# Tuning a nanobody against a Streptomyces nucleotidyltransferase domain

The nanobody covers an exposed, valine-rich strand and its neighboring helices and loops on a nucleotidyltransferase domain-containing protein from Streptomyces. All structures and binding outcomes here are computed estimates, and none has been measured.

Target: MTPTLVDPHAVPAVLRPYFTELVRRTHRLCGARLVSVVAVGSVALGDYRHGRSDVDVTVVLDGPPPASLLLDLAAELAHPALPCPAAGLELAVYDVGFAARPSGDAGYLLDLNTGPLLPFAGQVAGADAP

Starting nanobody: EVQLVESGGGLVQAGGFLRLSCELRGSTLSGYPMAWFRQAPGKEREFVAGMNALGRSFEFVKGRFTISRDNAKSTVYLQMSSLKPEDTAIYFCARAERPGDVLITFELAYWGRGTQVTVSS

Here is the predicted structure of the unmutated complex.
């Protein structure tokens, strides 16, 4: 018996296998650095509409990882490697220390946009090539 | 049976501060990820801050809110500063169903009833 209110952030059933595998791959690659995986946007808001909505995810790491780890993560989570059942995936990776401080900087370690209509669009902070 | 009870909300002037408390009853706090969410009038619930089982935290409201825990009191806190009218919401705490090192927000299973925070200009 649950003495408190029921979960208002239930993941839509159509997305659960996707989120499970996303978390598994993220944990495998990030290991002990992984602090949290946070669903945000319409999924977190309970306003997800299958076929129209993106999946928005924030990954928080403890300590700066090597750039190769971030590139591997992007490659493994991108739509070709992990097909997104939603309109797309918007994923950002932050360091726990940066997220705790006020800042005007972009602040992400990785910014990945991927999906059926956008197979790759990712940036690792400080590794940008014009 | 796991029960979460939030308190510490109230009416506060813009620029003020509050500390919310979330007391866990019927289980241990140690070993479990915890999080705070909020829901403003007419809006959906959103993530505010979280802490993994190892004490590493992440706050969505950069520089203004800090999550902490006191295992001896089975209590999680949200220290809120520089409050703005847009922070007006019901604040909820949540705990993971299972112990683990990583906070995964869609695996949160136990939720409190919430505590109201109202920030006036």
């Amino acid at each position: 018996m649950t003495p408190t209110l029921v979960d208002p952030h239930a993941v839509p059933a159509v997305l659960r296998p996707y989120f499970t595998e996303l978390v598994r791959r993220t944990h495998r690659l990030c290991g002990a650095r992984l602090v949290s995986v946070v669903a945000v946007g319409s999924v977190a808001l309970g306003d997800y509409r299958h076929g129209r909505s993106d999946v928005d995810v924030t990954v928080v790491l403890d300590g700066p990882p090597p750039a190769s780890l971030l590139l591997d993560l992007a490659a493994e989570l991108a739509h070709p490697a992990l097909p997104c059942p939603a309109a797309g995936l918007e994923l950002a990776v932050y360091d726990v220390g940066f997220a705790a401080r006020p800042s005007g900087d972009a602040g992400y370690l990785l910014d990945l946009n991927t999906g059926p209509l956008l197979p790759f669009a990712g940036q690792v902070a400080g590794a940008d090539a014009p | 049976e796991v029960q979460l009870v939030e308190s510490g909300g109230g009416l506060v002037q813009a620029g003020g501060f509050l500390r919310l408390s979330c007391e866990l009853r019927g289980s241990t706090l140690s070993g479990y990820p915890m999080a705070w969410f909020r829901q403003a009038p007419g809006k959906e619930r959103e993530f505010v801050a979280g802490m993994n089982a190892l004490g590493r935290s992440f706050e969505f409201v950069k520089g203004r809110f800090t999550i902490s825990r006191d295992n001896a009191k089975s209590t999680v806190y949200l220290q809120m500063s520089s409050l703005k009218p847009e922070d007006t919401a019901i604040y909820f705490c949540a705990r993971a169903e299972r112990p683990g090192d990583v906070l995964i927000t869609f695996e949160l299973a136990y939720w409190g009833r919430g505590t109201q925070v109202t920030v006036s200009s």

Numbering runs sequentially along each chain, not by an antibody scheme. The binder's CDR3 loop pairs its backbone with target V35 and V37, while CDR2 and framework residues rest nearby. Every replacement is in the binder and is made on the running best, initially this starting design.

## L103K

What does lysine do at CDR3 position 103?

Prediction: It is expected to hurt greatly. Leucine lies against target S36 and forms backbone hydrogen bonds with V35 and V37, whereas the mutant has no reliable pose. A charge may be costly beside paired strands.

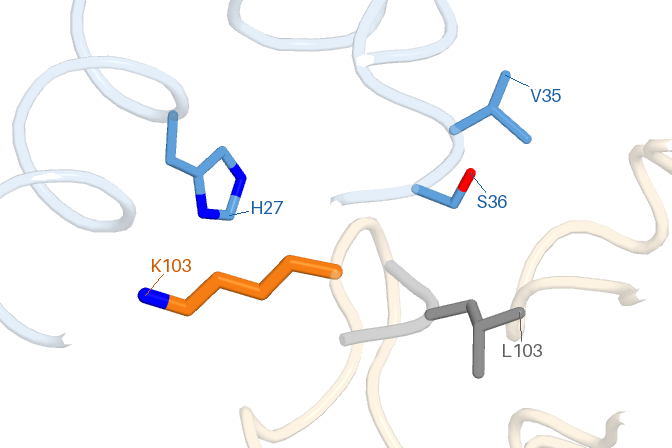
L103K overlaid on the earlier pose near target H27, V35 and S36, with the old side chain gray, the new orange and target residues blue. Only one of the repeated predictions is pictured each time, with dashes for its possible hydrogen bonds; the discussion ignores those that don't recur across predictions.

## E59L and L103Y

How do leucine in CDR2 and tyrosine in CDR3 fare together?

Prediction: They are predicted to destabilize the complex severely. Binder E59 only grazes target A99 and A100, while binder L103 sits on the strand. No dependable pose remains, possibly because tyrosine crowds the pairing, though either replacement could be responsible.

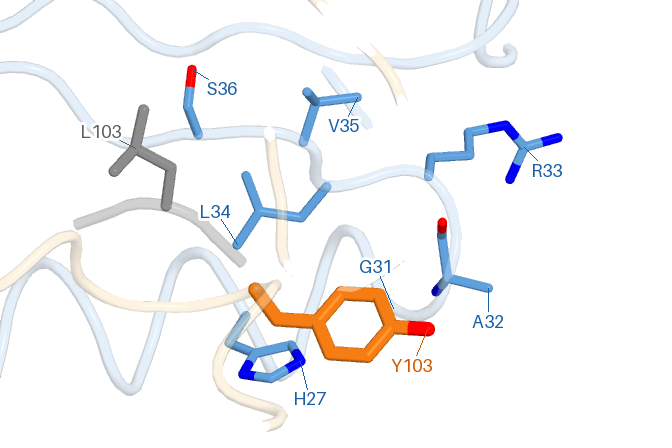
L103Y overlaid on the earlier pose near target H27, L34, V35 and S36.

## T105V

Can valine stand in for this CDR3 threonine?

Prediction: The swap is expected to hurt badly. Threonine pairs with target V37, touches V38 and hydrogen-bonds to the A39 backbone. Valine has a similar shape but no hydroxyl, so losing that last bond may explain why the mutant cannot be placed reliably.

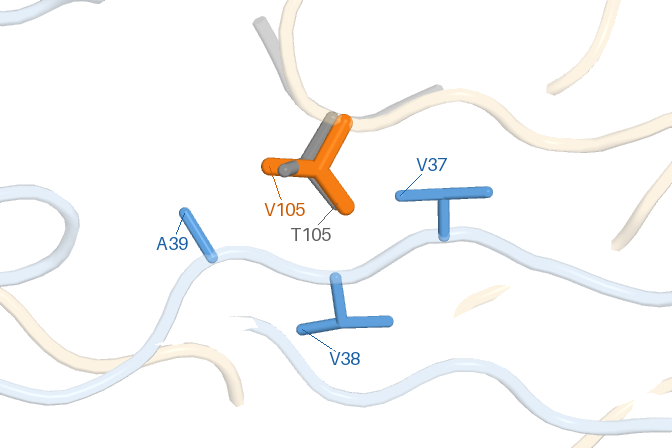
T105V beside target V37, V38 and A39.

## F106Y and Y110N

What if CDR3 gains a tyrosine at 106 and loses one at 110?

Prediction: Strong destabilization is predicted, with no convincing pose. Binder F106 nestles among target V11, F19, V23 and A39, while binder Y110 has no lasting contact. Burying a hydroxyl in that nonpolar pocket is a plausible cost, but the replacements are not separated.

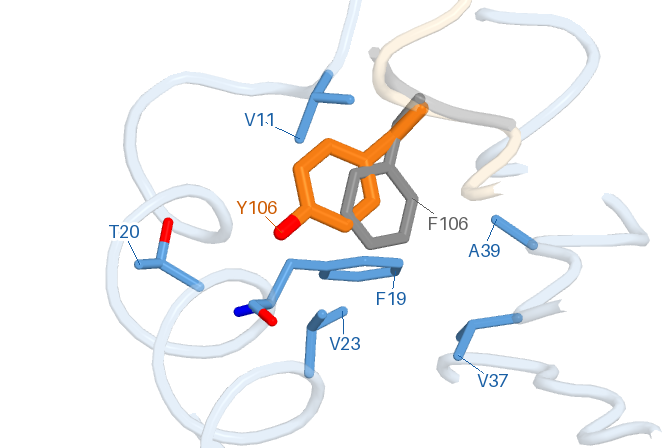
F106Y among target V11, F19, V23 and A39.

## V102T and F106L

Where do threonine and leucine in CDR3 lead?

Prediction: Together they are expected to hurt. T102 keeps valine's contacts with target L34 and S36 and adds a hydrogen bond to the L34 backbone. However, L106 loses target V23 and the pose shifts, so a less filled pocket may outweigh the new bond.

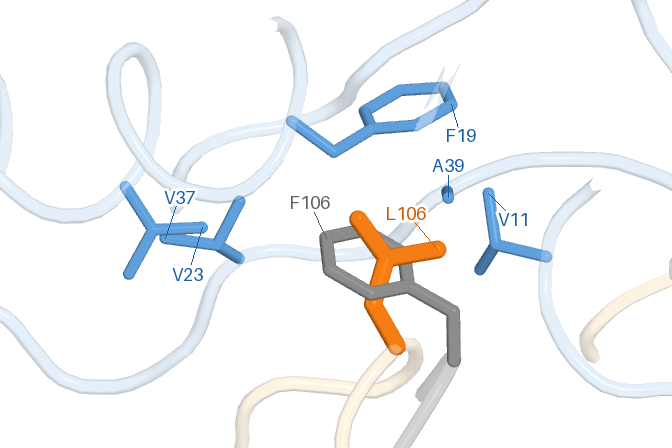
F106L among target V11, F19, V23 and A39.

## D101P and F106W

What follows from proline and tryptophan in CDR3?

Prediction: The pair is predicted to stabilize the complex, and this mutant becomes the running best. Tryptophan keeps phenylalanine's pocket contacts and adds target V37, while binder L103 gains a backbone hydrogen bond to target S36. Proline, like aspartate before it, only brushes target V35. Fuller packing and a stiffer loop could both contribute.

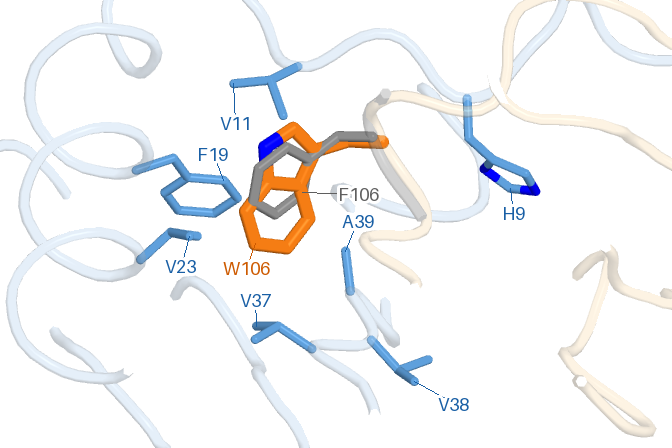
F106W among target V11, F19, V23, V37 and A39.

## T105I and W106F

How does isoleucine at 105 combine with a return to phenylalanine?

Prediction: This is expected to hurt severely. T105's hold on the target strand and W106's pocket contacts give way to an uncertain pose. Isoleucine, like valine, lacks the hydroxyl that probably bonds to target A39, though the smaller ring may also matter.

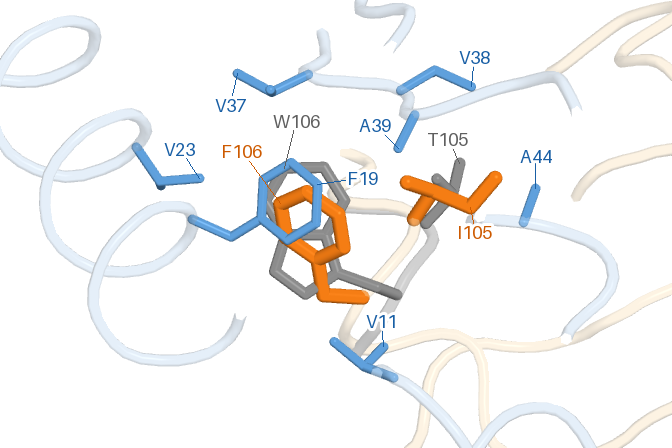
W106F and T105I near target F19, V37, V38 and A39.

## R56S and V102N

What do small polar residues bring to CDR2 and CDR3?

Prediction: They are predicted to destabilize the complex greatly, leaving no trustworthy pose. Arginine touches target V35 and forms a salt bridge with D62, and valine rests on target L34 and S36. The mutant gives up both a charge pair and a nonpolar side chain, losses that may compound.

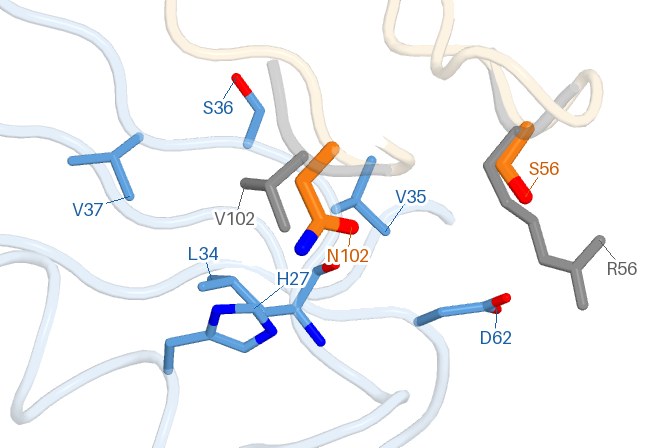
V102N and R56S overlaid on the earlier pose near target L34, V35, S36 and D62.

## L103E and L108Y

What happens when these CDR3 leucines become glutamate and tyrosine?

Prediction: The changes are expected to hurt greatly, and the binder's placement becomes unclear. L103 lines target V35, S36 and V37, whereas L108 has no persistent contact. Charge at 103 is again a suspect, although tyrosine could disturb the loop.

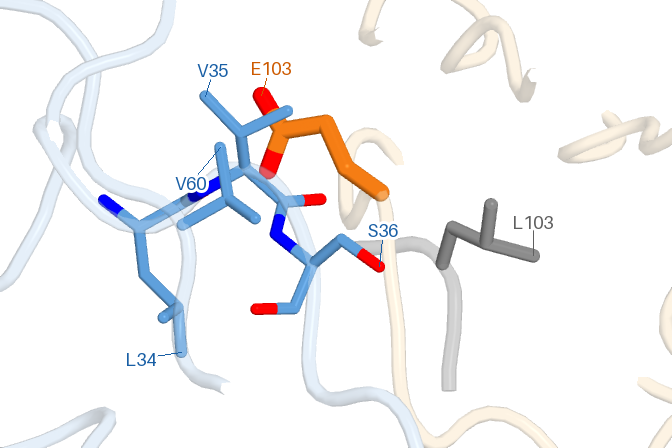
L103E overlaid on the earlier pose near target V35, S36 and V60.

## I104T and W106Y

How do hydroxyl-bearing residues fare at 104 and 106?

Prediction: Severe destabilization is predicted, without a credible pose. Binder I104 touches target V23, which also lines the pocket around binder W106. Both replacements add hydroxyls to an oily patch that probably compensates poorly for the water they shed.

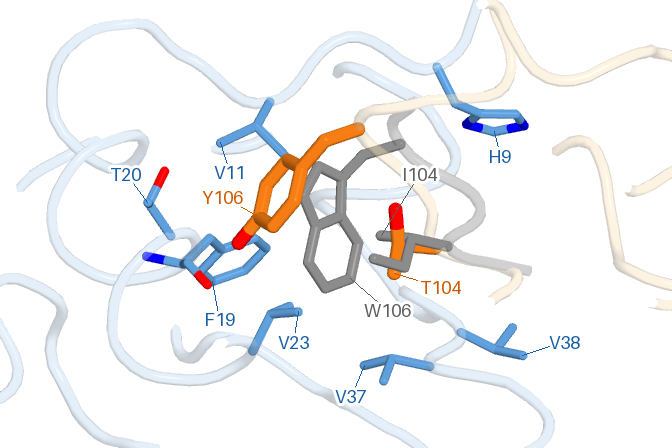
W106Y and I104T overlaid on the earlier pose near target V11, F19 and V23.

## W106L

Can leucine take tryptophan's place?

Prediction: It is expected to hurt. Leucine retains target V11, F19 and A39 but loses V23 and V37, suggesting it is too small. Binder I104 picks up target V37, but binder L103 loses its hydrogen bond to target S36.

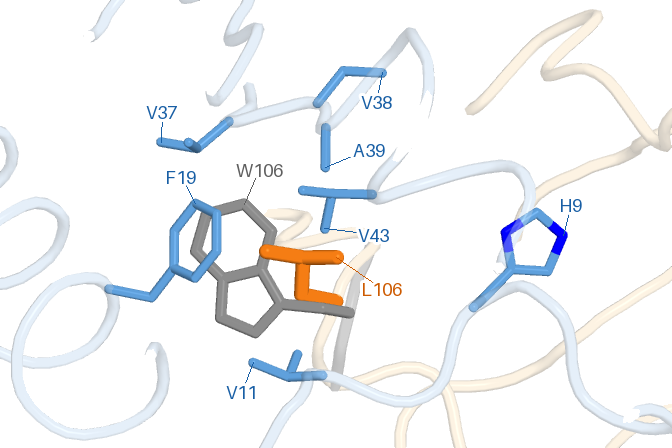
W106L among target V11, F19, V37 and A39.

## E107L

What comes of trading a CDR3 glutamate for leucine?

Prediction: The trade is predicted to destabilize the complex. Neither residue steadily touches the target, yet the bond between binder L103 and target S36 disappears. The effect may be indirect, through loop shape.

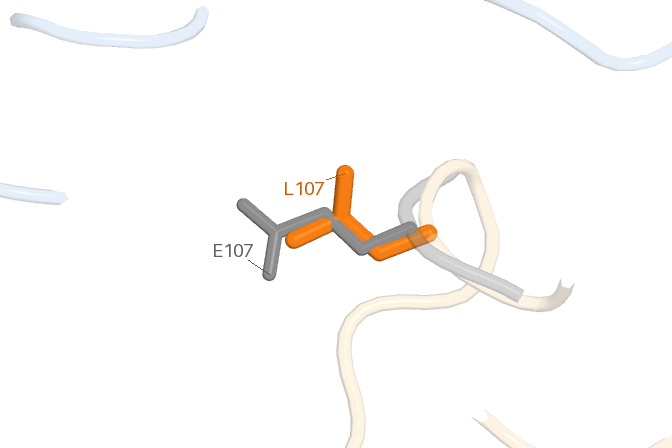
E107L, with no target residue close enough to draw.

## T105R

Does arginine suit position 105?

Prediction: It is expected to hurt badly. Threonine fits against target V37, V38 and A39, while arginine yields no reliable pose. Its long, charged side chain probably cannot reproduce threonine's short hydrogen bond.

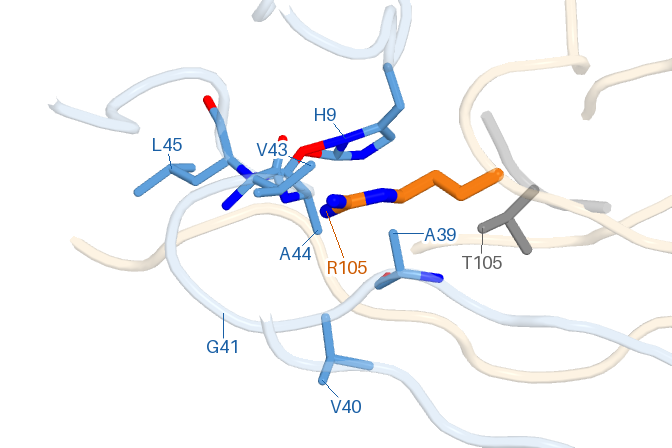
T105R overlaid on the earlier pose near target A39, G41 and L45.

## W106F

What does restoring phenylalanine do on its own?

Prediction: It is predicted to destabilize the complex. Phenylalanine touches the same target residues, and binder I104 gains target V37, but binder L103 loses its bond to target S36. With P101 unchanged, this isolates a benefit of tryptophan, perhaps from its larger ring.

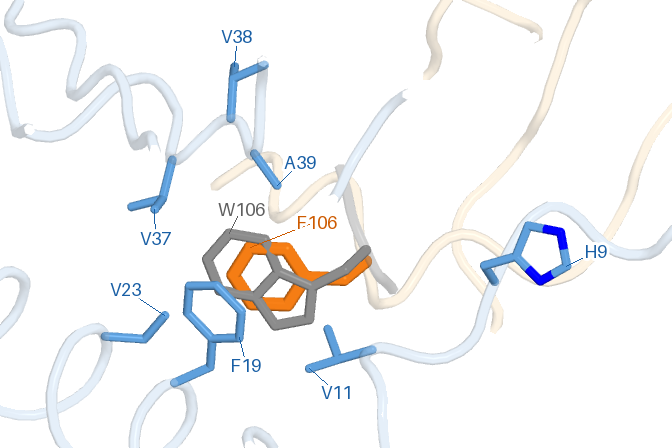
W106F among target V11, F19, V23, V37 and A39.

## W106F and E107P

And if proline follows that phenylalanine?

Prediction: The pair is expected to hurt greatly, with no dependable pose to preserve the pocket contacts. Since W106F alone costs less, proline probably adds harm by constraining the backbone, even though binder E107 has no steady target partner.

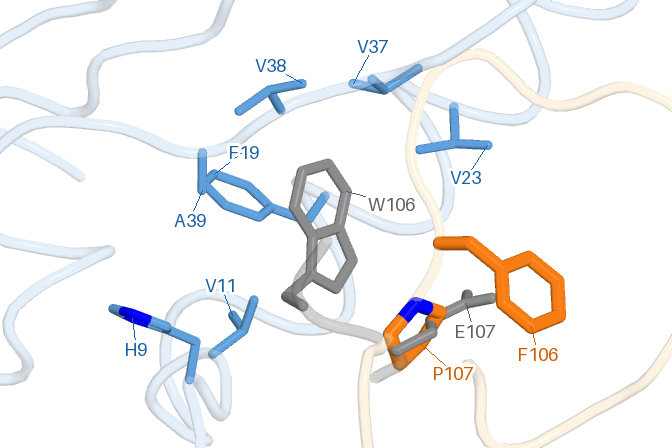
W106F and E107P near target V11, F19 and V23.

## R56S

How does serine alone fare in CDR2?

Prediction: Destabilization is predicted. Serine still touches target V35, but a hydrogen bond replaces the salt bridge to D62, and binder L103 loses its bond to target S36. The cost is smaller than with V102N included, implying that asparagine adds its own penalty in that pair.

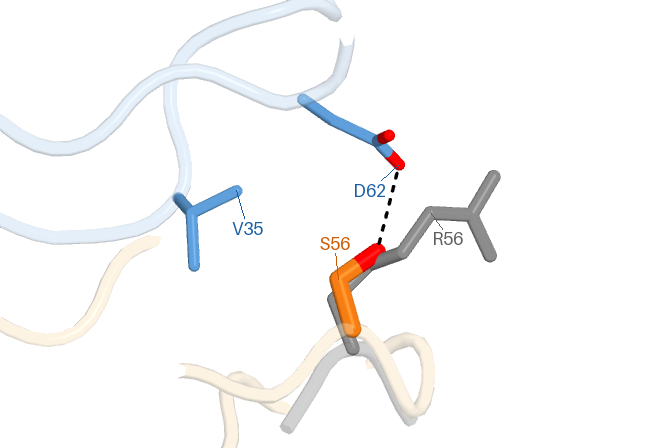
R56S beside target V35 and D62.

## A53G

What does removing a methyl group from CDR2 do?

Prediction: It is expected to help, and this mutant becomes the running best. Neither alanine nor glycine steadily contacts the target, but binder F58 gains target V38 and binder F60 gains target V60. Glycine's flexibility may let these rings settle closer.

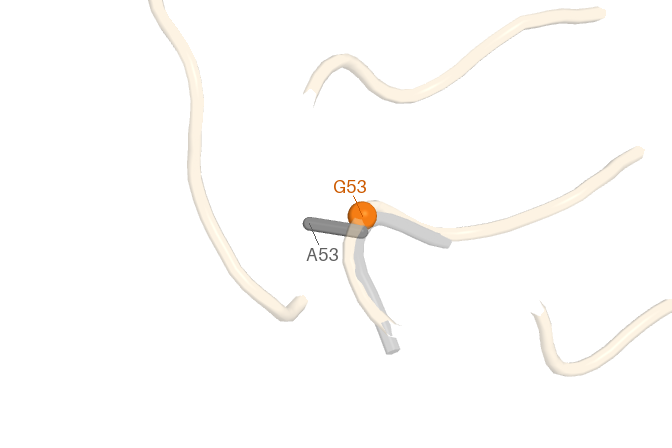
A53G, with no target residue close enough to draw.

## What this target wants

The overall best carries A53G, D101P and F106W, and is predicted to form a much more stable complex than the starting design.

Final nanobody: EVQLVESGGGLVQAGGFLRLSCELRGSTLSGYPMAWFRQAPGKEREFVAGMNGLGRSFEFVKGRFTISRDNAKSTVYLQMSSLKPEDTAIYFCARAERPGPVLITWELAYWGRGTQVTVSS

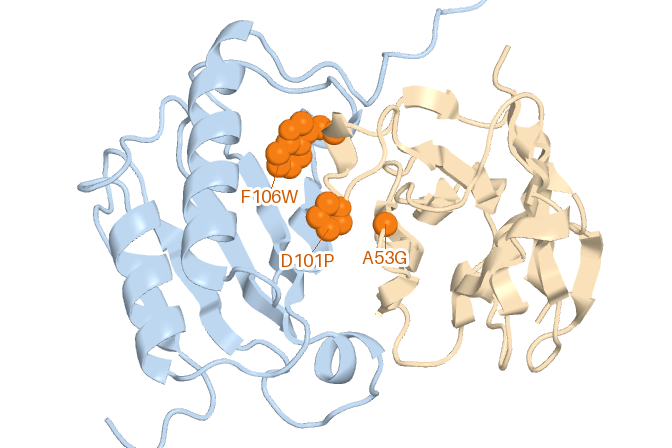
The final complex, with the target pale blue, the binder pale orange and side chains that differ from the start as orange spheres.

The predictions favor a CDR3 that pairs with the target strand through binder L103 and T105, with leucine's nonpolar side chain at the former and threonine's hydroxyl at the latter. At binder 106, tryptophan suits the pocket of target V11, F19, V23, V37 and A39 better than phenylalanine or leucine. Nonpolar V102 and I104 also appear preferable in the binder, though neither is changed alone.

In CDR2, the predictions favor arginine at 56, opposite target D62, and glycine at 53. Binder F47, F58 and F60 extend aromatic packing across target V38 and V60.

They disfavor charge at binder 103, replacing T105 and, less certainly, tyrosine at 103 or 106. Leucine or proline at 107 also looks best avoided, since even a residue without target contacts may shape the loop that makes them.